The target is peptide deformylase from Pseudomonadota, and the binder is a 78-residue miniprotein. Every structure and binding effect described here comes from computation, not from experiment.

Target: MIREILKMGDPRLLRIAAPVEHFDTPELHTLVQDMFDTMRDANGAGLAAPQIGVDLQVVIFGFGHNERYPDAPSVPETVLINPIIMPNGHDMEEGWEGCLSVPGLRGAVQRFSMIRYQGFDQYGNAIERLAEGFHARVVQHECDHLIGKLYPMRITDFSKFGYTDVLFPGLDAVRDD

Starting design: MTKEEAKKKIREVKKELREALKEAKKDGKPKKVKAVSFPVPFTEDGEPEAKIAVGSSDLNEKQLKMILRMLEEIEEFL

Folding the sequences together gives this model.
Amino acid sequence: MIREILKMGDPRLLRIAAPVEHFDTPELHTLVQDMFDTMRDANGAGLAAPQIGVDLQVVIFGFGHNERYPDAPSVPETVLINPIIMPNGHDMEEGWEGCLSVPGLRGAVQRFSMIRYQGFDQYGNAIERLAEGFHARVVQHECDHLIGKLYPMRITDFSKFGYTDVLFPGLDAVRDD
Amino acid sequence: MTKEEAKKKIREVKKELREALKEAKKDGKPKKVKAVSFPVPFTEDGEPEAKIAVGSSDLNEKQLKMILRMLEEIEEFL
Repeated sequence: MIREILKMGDPRLLRIAAPVEHFDTPELHTLVQDMFDTMRDANGAGLAAPQIGVDLQVVIFGFGHNERYPDAPSVPETVLINPIIMPNGHDMEEGWEGCLSVPGLRGAVQRFSMIRYQGFDQYGNAIERLAEGFHARVVQHECDHLIGKLYPMRITDFSKFGYTDVLFPGLDAVRDD
Repeated sequence: MTKEEAKKKIREVKKELREALKEAKKDGKPKKVKAVSFPVPFTEDGEPEAKIAVGSSDLNEKQLKMILRMLEEIEEFL
């Protein structure tokens, strides 16, 4: 089922989300399905459960190609629950981000260029990965929602923040309103 | 949260996980670990850049070792 995506200003986006305690439950499977239905309808690269009003440490991400990020490499489709992430090295890179909870805007954000992350899928199977570039950026972006952070809170250069249709004329933002 | 405060929290979580691992090795059964989530400041300016989340009511020996290994690496990185 497609859920309403909460917009910046909603205090539910500012919470530290609770860990999932029980895997492979009907409730968790329904949540994961609704998150995928919602993300796919909005053509998102990822979604966190807090963005649909669910205060749990569940994020999803992944795509083969995404029109909102046409130059991005593919990212494996993933359900990541109770994540732990850390930098792999100290290198940071600037990149443009958008968010379904911050419609119509893009901003440049510094992220670690390479990370290691771990967590679980909805069945409790372990996930451990090394990620770089856009994959690393998406994971860092989605995991920020679990600590009440939205990407504008990480912008250091506000000359690189504005409306998508001004900053990227000709980019078709399907459902980025 | 400062790097020092994050290290202290990591040590507390590691202590609980080590006790759970010890018990899981004794009887071969998954162990309940107290759920915890907190941000970690990986940069010098102290902004939280990532998070640590440990939460499952039942973690087996392999999962406990996996989480402990990463927490040790995070503590050393900080």

The binder's second strand lies along target N82, I84 and I85. Its second helix covers a target sheet, with M70 among I84, M86 and R116 to Q118, while its loop residue F42 rests on target M86, P87 and F112. This design is the first running best, and each mutant is made from the running best.

Binder I74, in the second helix, rests on target M86. Should I74→V be avoided?

Prediction: Yes, binding drops. Valine still meets M86 but, one carbon shorter, probably covers it less fully.

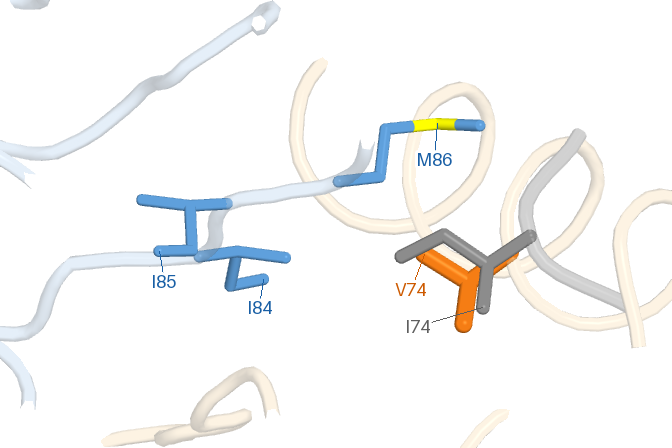
I74→V near target I84, I85 and M86, with the old side chain gray, the new one orange and target residues blue. Dashes in these pictures mark polar contacts in a single prediction; only those that persist from model to model count as bonds in the text.

Binder E49, on the second strand, only grazes target D144 and R154. Judge E49→F: does binding drop?

Prediction: No, it holds steady. The ring finds target M92 and F112, but binder S57 loses a backbone hydrogen bond to target E21, perhaps cancelling the gain. E49 stays.

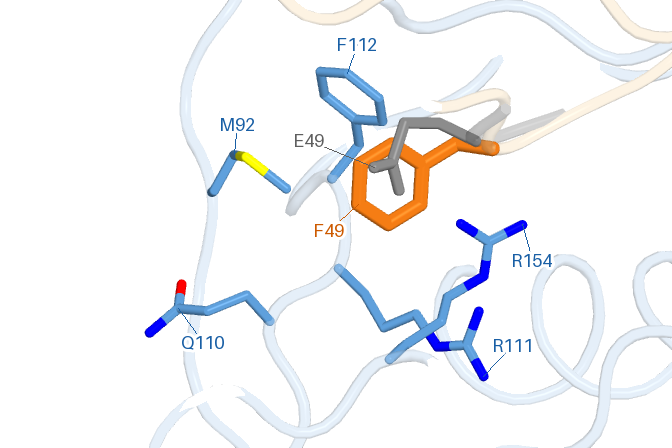
E49→F with target M92, F112 and R154.

Binder R69, in the second helix, forms a salt bridge with target E128. Might the R69→N mutant bind more poorly?

Prediction: No, binding should be similar. Asparagine makes no lasting contact with the target, so the bridge seems to contribute little. R69 stays.

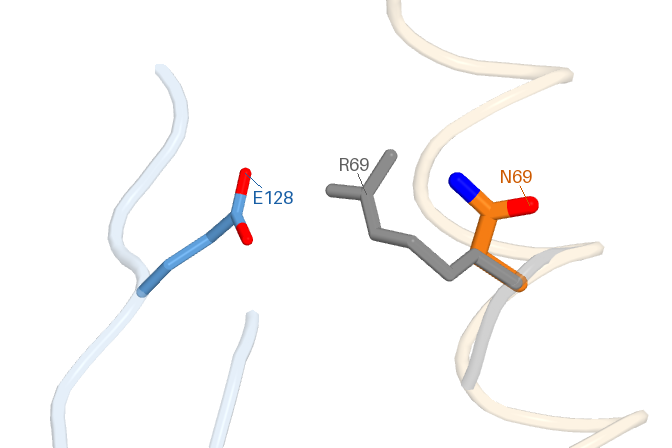
R69→N with target E128.

Binder F42 and M70 both lie against target M86 and its neighbors. How does a mutant with F42→E and M70→A compare with the running best?

Prediction: It binds far more weakly, and no reliable binding arrangement emerges. Adding a charge and removing bulk probably disrupts this nonpolar patch, though neither swap can be blamed individually.

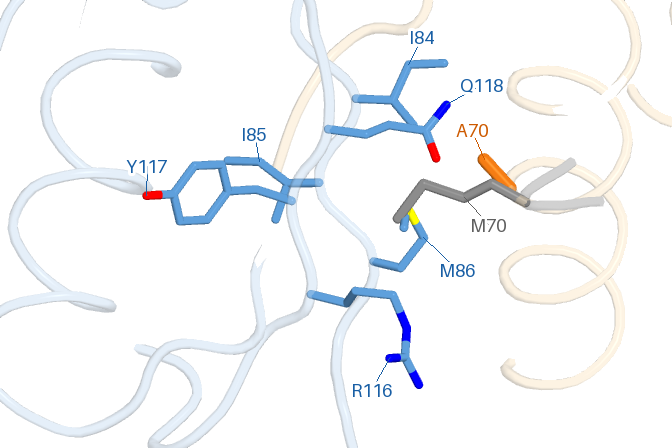
M70→A with target I84 to M86 and R116 to Q118.

Binder I67, in the second helix, brushes target I84, Q118 and F120. Should I67→K be avoided?

Prediction: Yes, binding falls. Lysine meets I84 and F120 and hydrogen-bonds to the target's N82 backbone. However, binder S57 and Q63 lose hydrogen bonds and M66 leaves F120, suggesting that fitting the charge in unsettles nearby contacts.

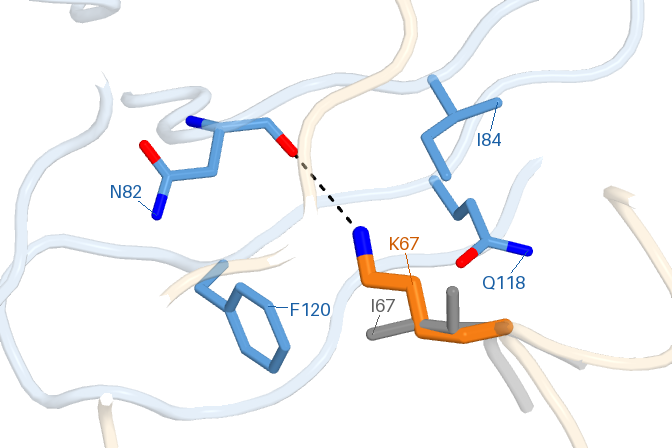
I67→K with target N82, I84, Q118 and F120.

Binder P48, in a loop, makes slight contact with target R154. Does binding drop with P48→A?

Prediction: No, it stays level. Alanine touches R154 just as lightly, so the proline ring appears dispensable. P48 stays.

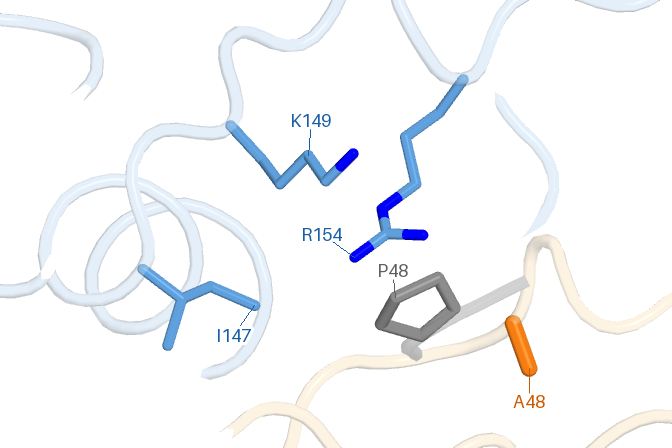
P48→A with target I147, K149 and R154.

Binder K51, on the second strand, hydrogen-bonds to target Q57 and leans on Q57, L146 and I147. Might the K51→V mutant bind more poorly?

Prediction: No, it should bind better, and it becomes the running best. Valine gives up Q57 but keeps L146 and I147, while binder S37 gains a hydrogen bond to the target's A17 backbone. A branched, strand-favoring residue probably suits this greasy spot better than a charged one.

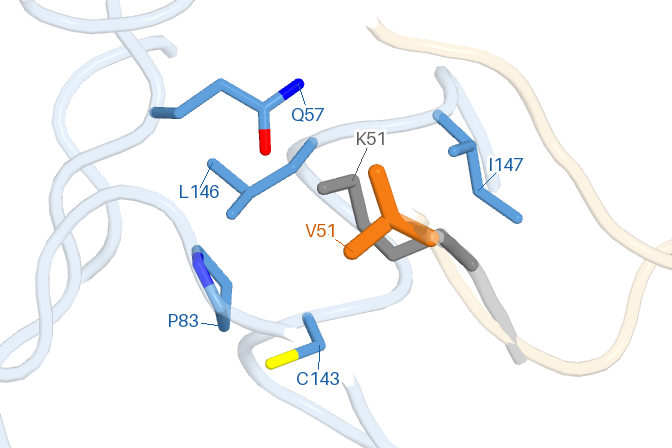
K51→V with target Q57, L146 and I147.

Binder I52, next along the strand, sits against target I84. How does the I52→P mutant compare with the running best?

Prediction: It binds far more weakly. Proline has no stable target contact, the binder shifts, and hydrogen bonds to target A17 and R154 disappear. Lacking a backbone NH, proline likely distorts the strand.

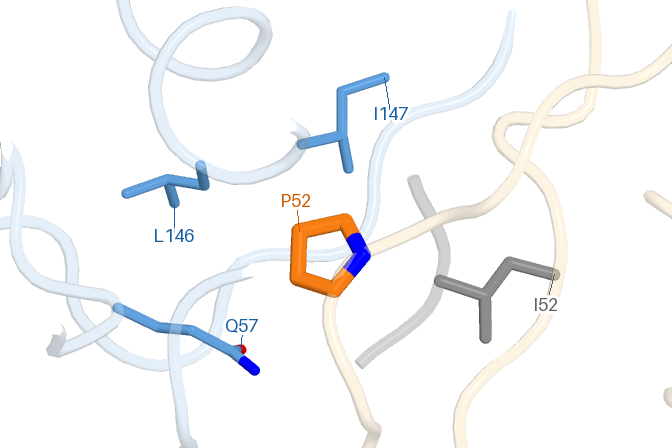
I52→P with target Q57, L146 and I147, the old binder overlaid on the new pose.

Binder I74 still lies on target M86. Should I74→A be avoided?

Prediction: Yes, binding declines. Alanine scarcely reaches M86. Together with the valine mutant, this suggests that the position needs isoleucine's bulk.

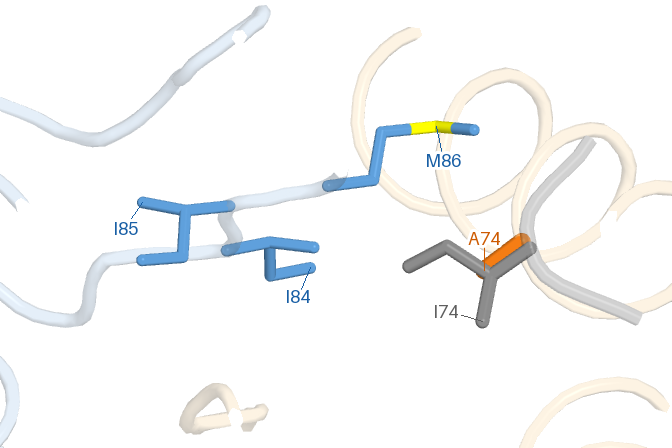
I74→A with target I84, I85 and M86.

Binder F42 covers target M86, P87 and F112. Judge F42→M: does binding drop?

Prediction: No, it is about the same. Methionine loses M86 but keeps P87 and F112, and binder V51 gains a backbone hydrogen bond with target I85. A sizable nonpolar side chain seems to serve without being aromatic. F42 stays.

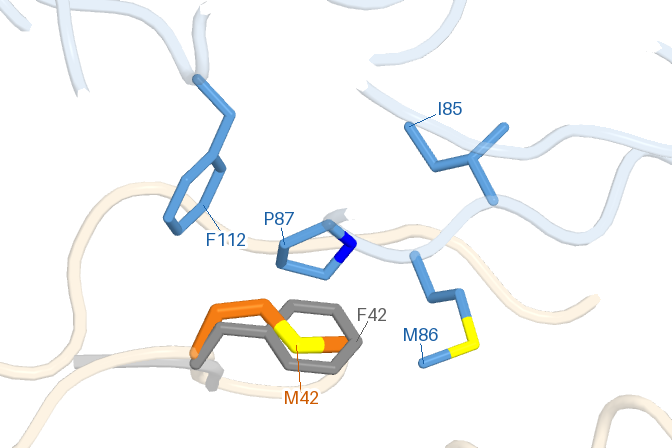
F42→M with target I85, M86, P87 and F112.

Binder A53, on the second strand, nestles against target Q57 and N82 and shares a backbone hydrogen bond with target P83. Might the A53→Q mutant bind more poorly?

Prediction: Yes, poorer binding is expected. Glutamine retains only Q57, and binder S37 and P39 lose their holds on target A17 and I147. The longer side chain probably crowds a tight space.

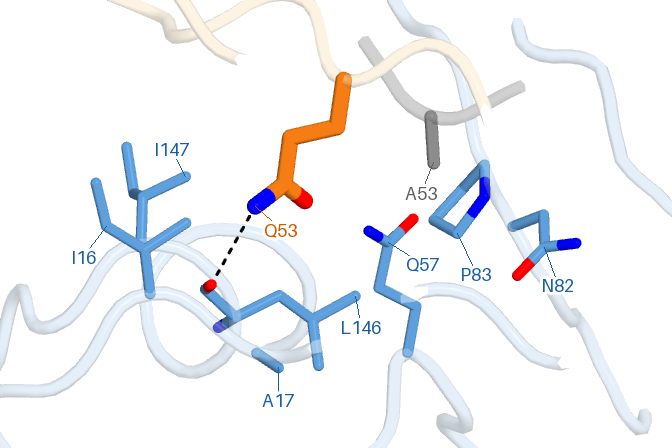
A53→Q with target Q57, N82 and P83.

Binder V51 lies against target L146 and I147. How does the V51→I mutant compare with the running best?

Prediction: It binds about equally well. Isoleucine keeps both contacts and adds target Q57, so either branched residue seems to fit. V51 stays.

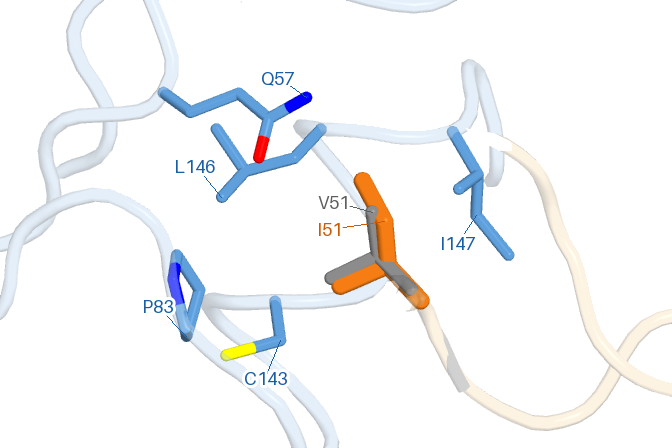
V51→I with target Q57, L146 and I147.

Binder A50, on the second strand, touches target I85. Should A50→F be avoided?

Prediction: Not necessarily; it is neutral. The ring extends to target M86, P87, F112, I115 and Q140, while binder E49 loses its salt bridge to target R154. The gains and losses may balance. A50 stays.

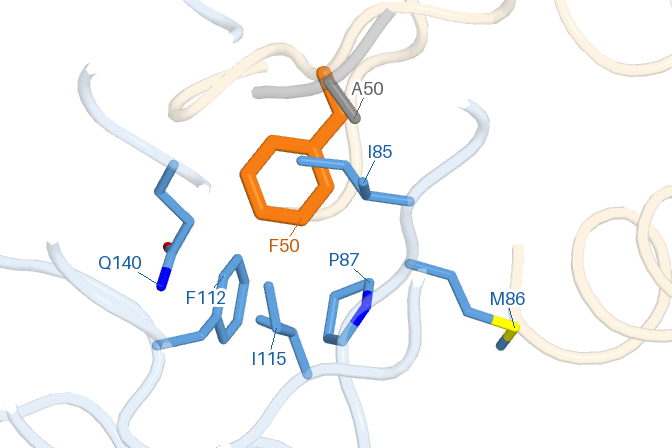
A50→F with target I85 to P87, F112, I115 and Q140.

Binder A50 meets target I85, and A53 meets target Q57, N82 and P83. Does binding drop with A50→G and A53→S together?

Prediction: No, it climbs, and both swaps join the running best. Glycine only skims target I85 and I147. Serine preserves alanine's contacts and adds a hydrogen bond to Q57. Its small polar side chain may fit where glutamine does not, but neither swap is tested alone, so the credit belongs to the pair.

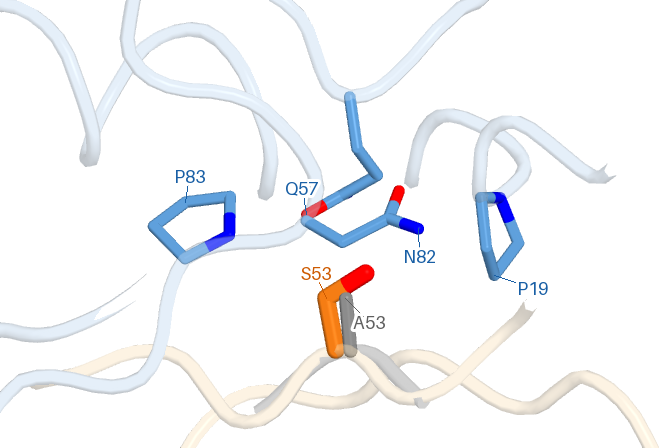
A53→S with target P19, Q57, N82 and P83.

Binder E49 now rests against target I147 and R154, forming a salt bridge with the latter. Might the E49→A mutant bind more poorly?

Prediction: No, it should bind better, and the swap is kept. Alanine lightly touches target I85, F112 and R154. Binder E47 also loses its bridge to R154, while the P48 backbone regains a hydrogen bond to it. A small residue may let the loop settle, though the contacts do not clearly explain the gain.

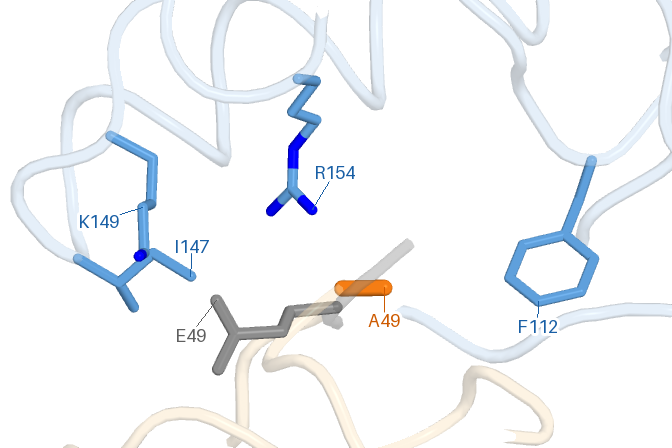
E49→A with target F112, I147, K149 and R154.

The best design overall carries E49→A, A50→G, K51→V and A53→S. It is predicted to bind far better than the start, with a confidently modelled interface.

Final design: MTKEEAKKKIREVKKELREALKEAKKDGKPKKVKAVSFPVPFTEDGEPAGVISVGSSDLNEKQLKMILRMLEEIEEFL

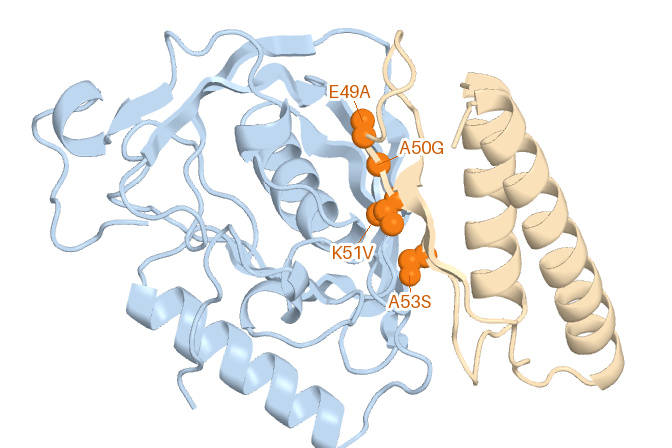
The final complex, with the target pale blue, the binder pale orange and side chains that differ from the start as orange spheres.

For this target, the predictions favor a binder strand whose backbone pairs with target P83 and I85. That strand does best with valine or isoleucine at 51 facing target I147, isoleucine at 52 on target I84, and a small residue at 53 beside target Q57. Serine at 53 with glycine at 50, plus alanine at 49, is the preferred combination.

The predictions also favor nonpolar cover around target M86 and P87, supplied by phenylalanine or methionine at binder 42 and isoleucine at 74, alongside the retained M70 and F77. The salt bridges to target E128 and R154 appear dispensable, and extra aromatic bulk at binder 49 or 50 brings no predicted gain. They argue against proline at 52, glutamine at 53, lysine at 51 or 67, shrinking 74, and combining glutamate at 42 with alanine at 70.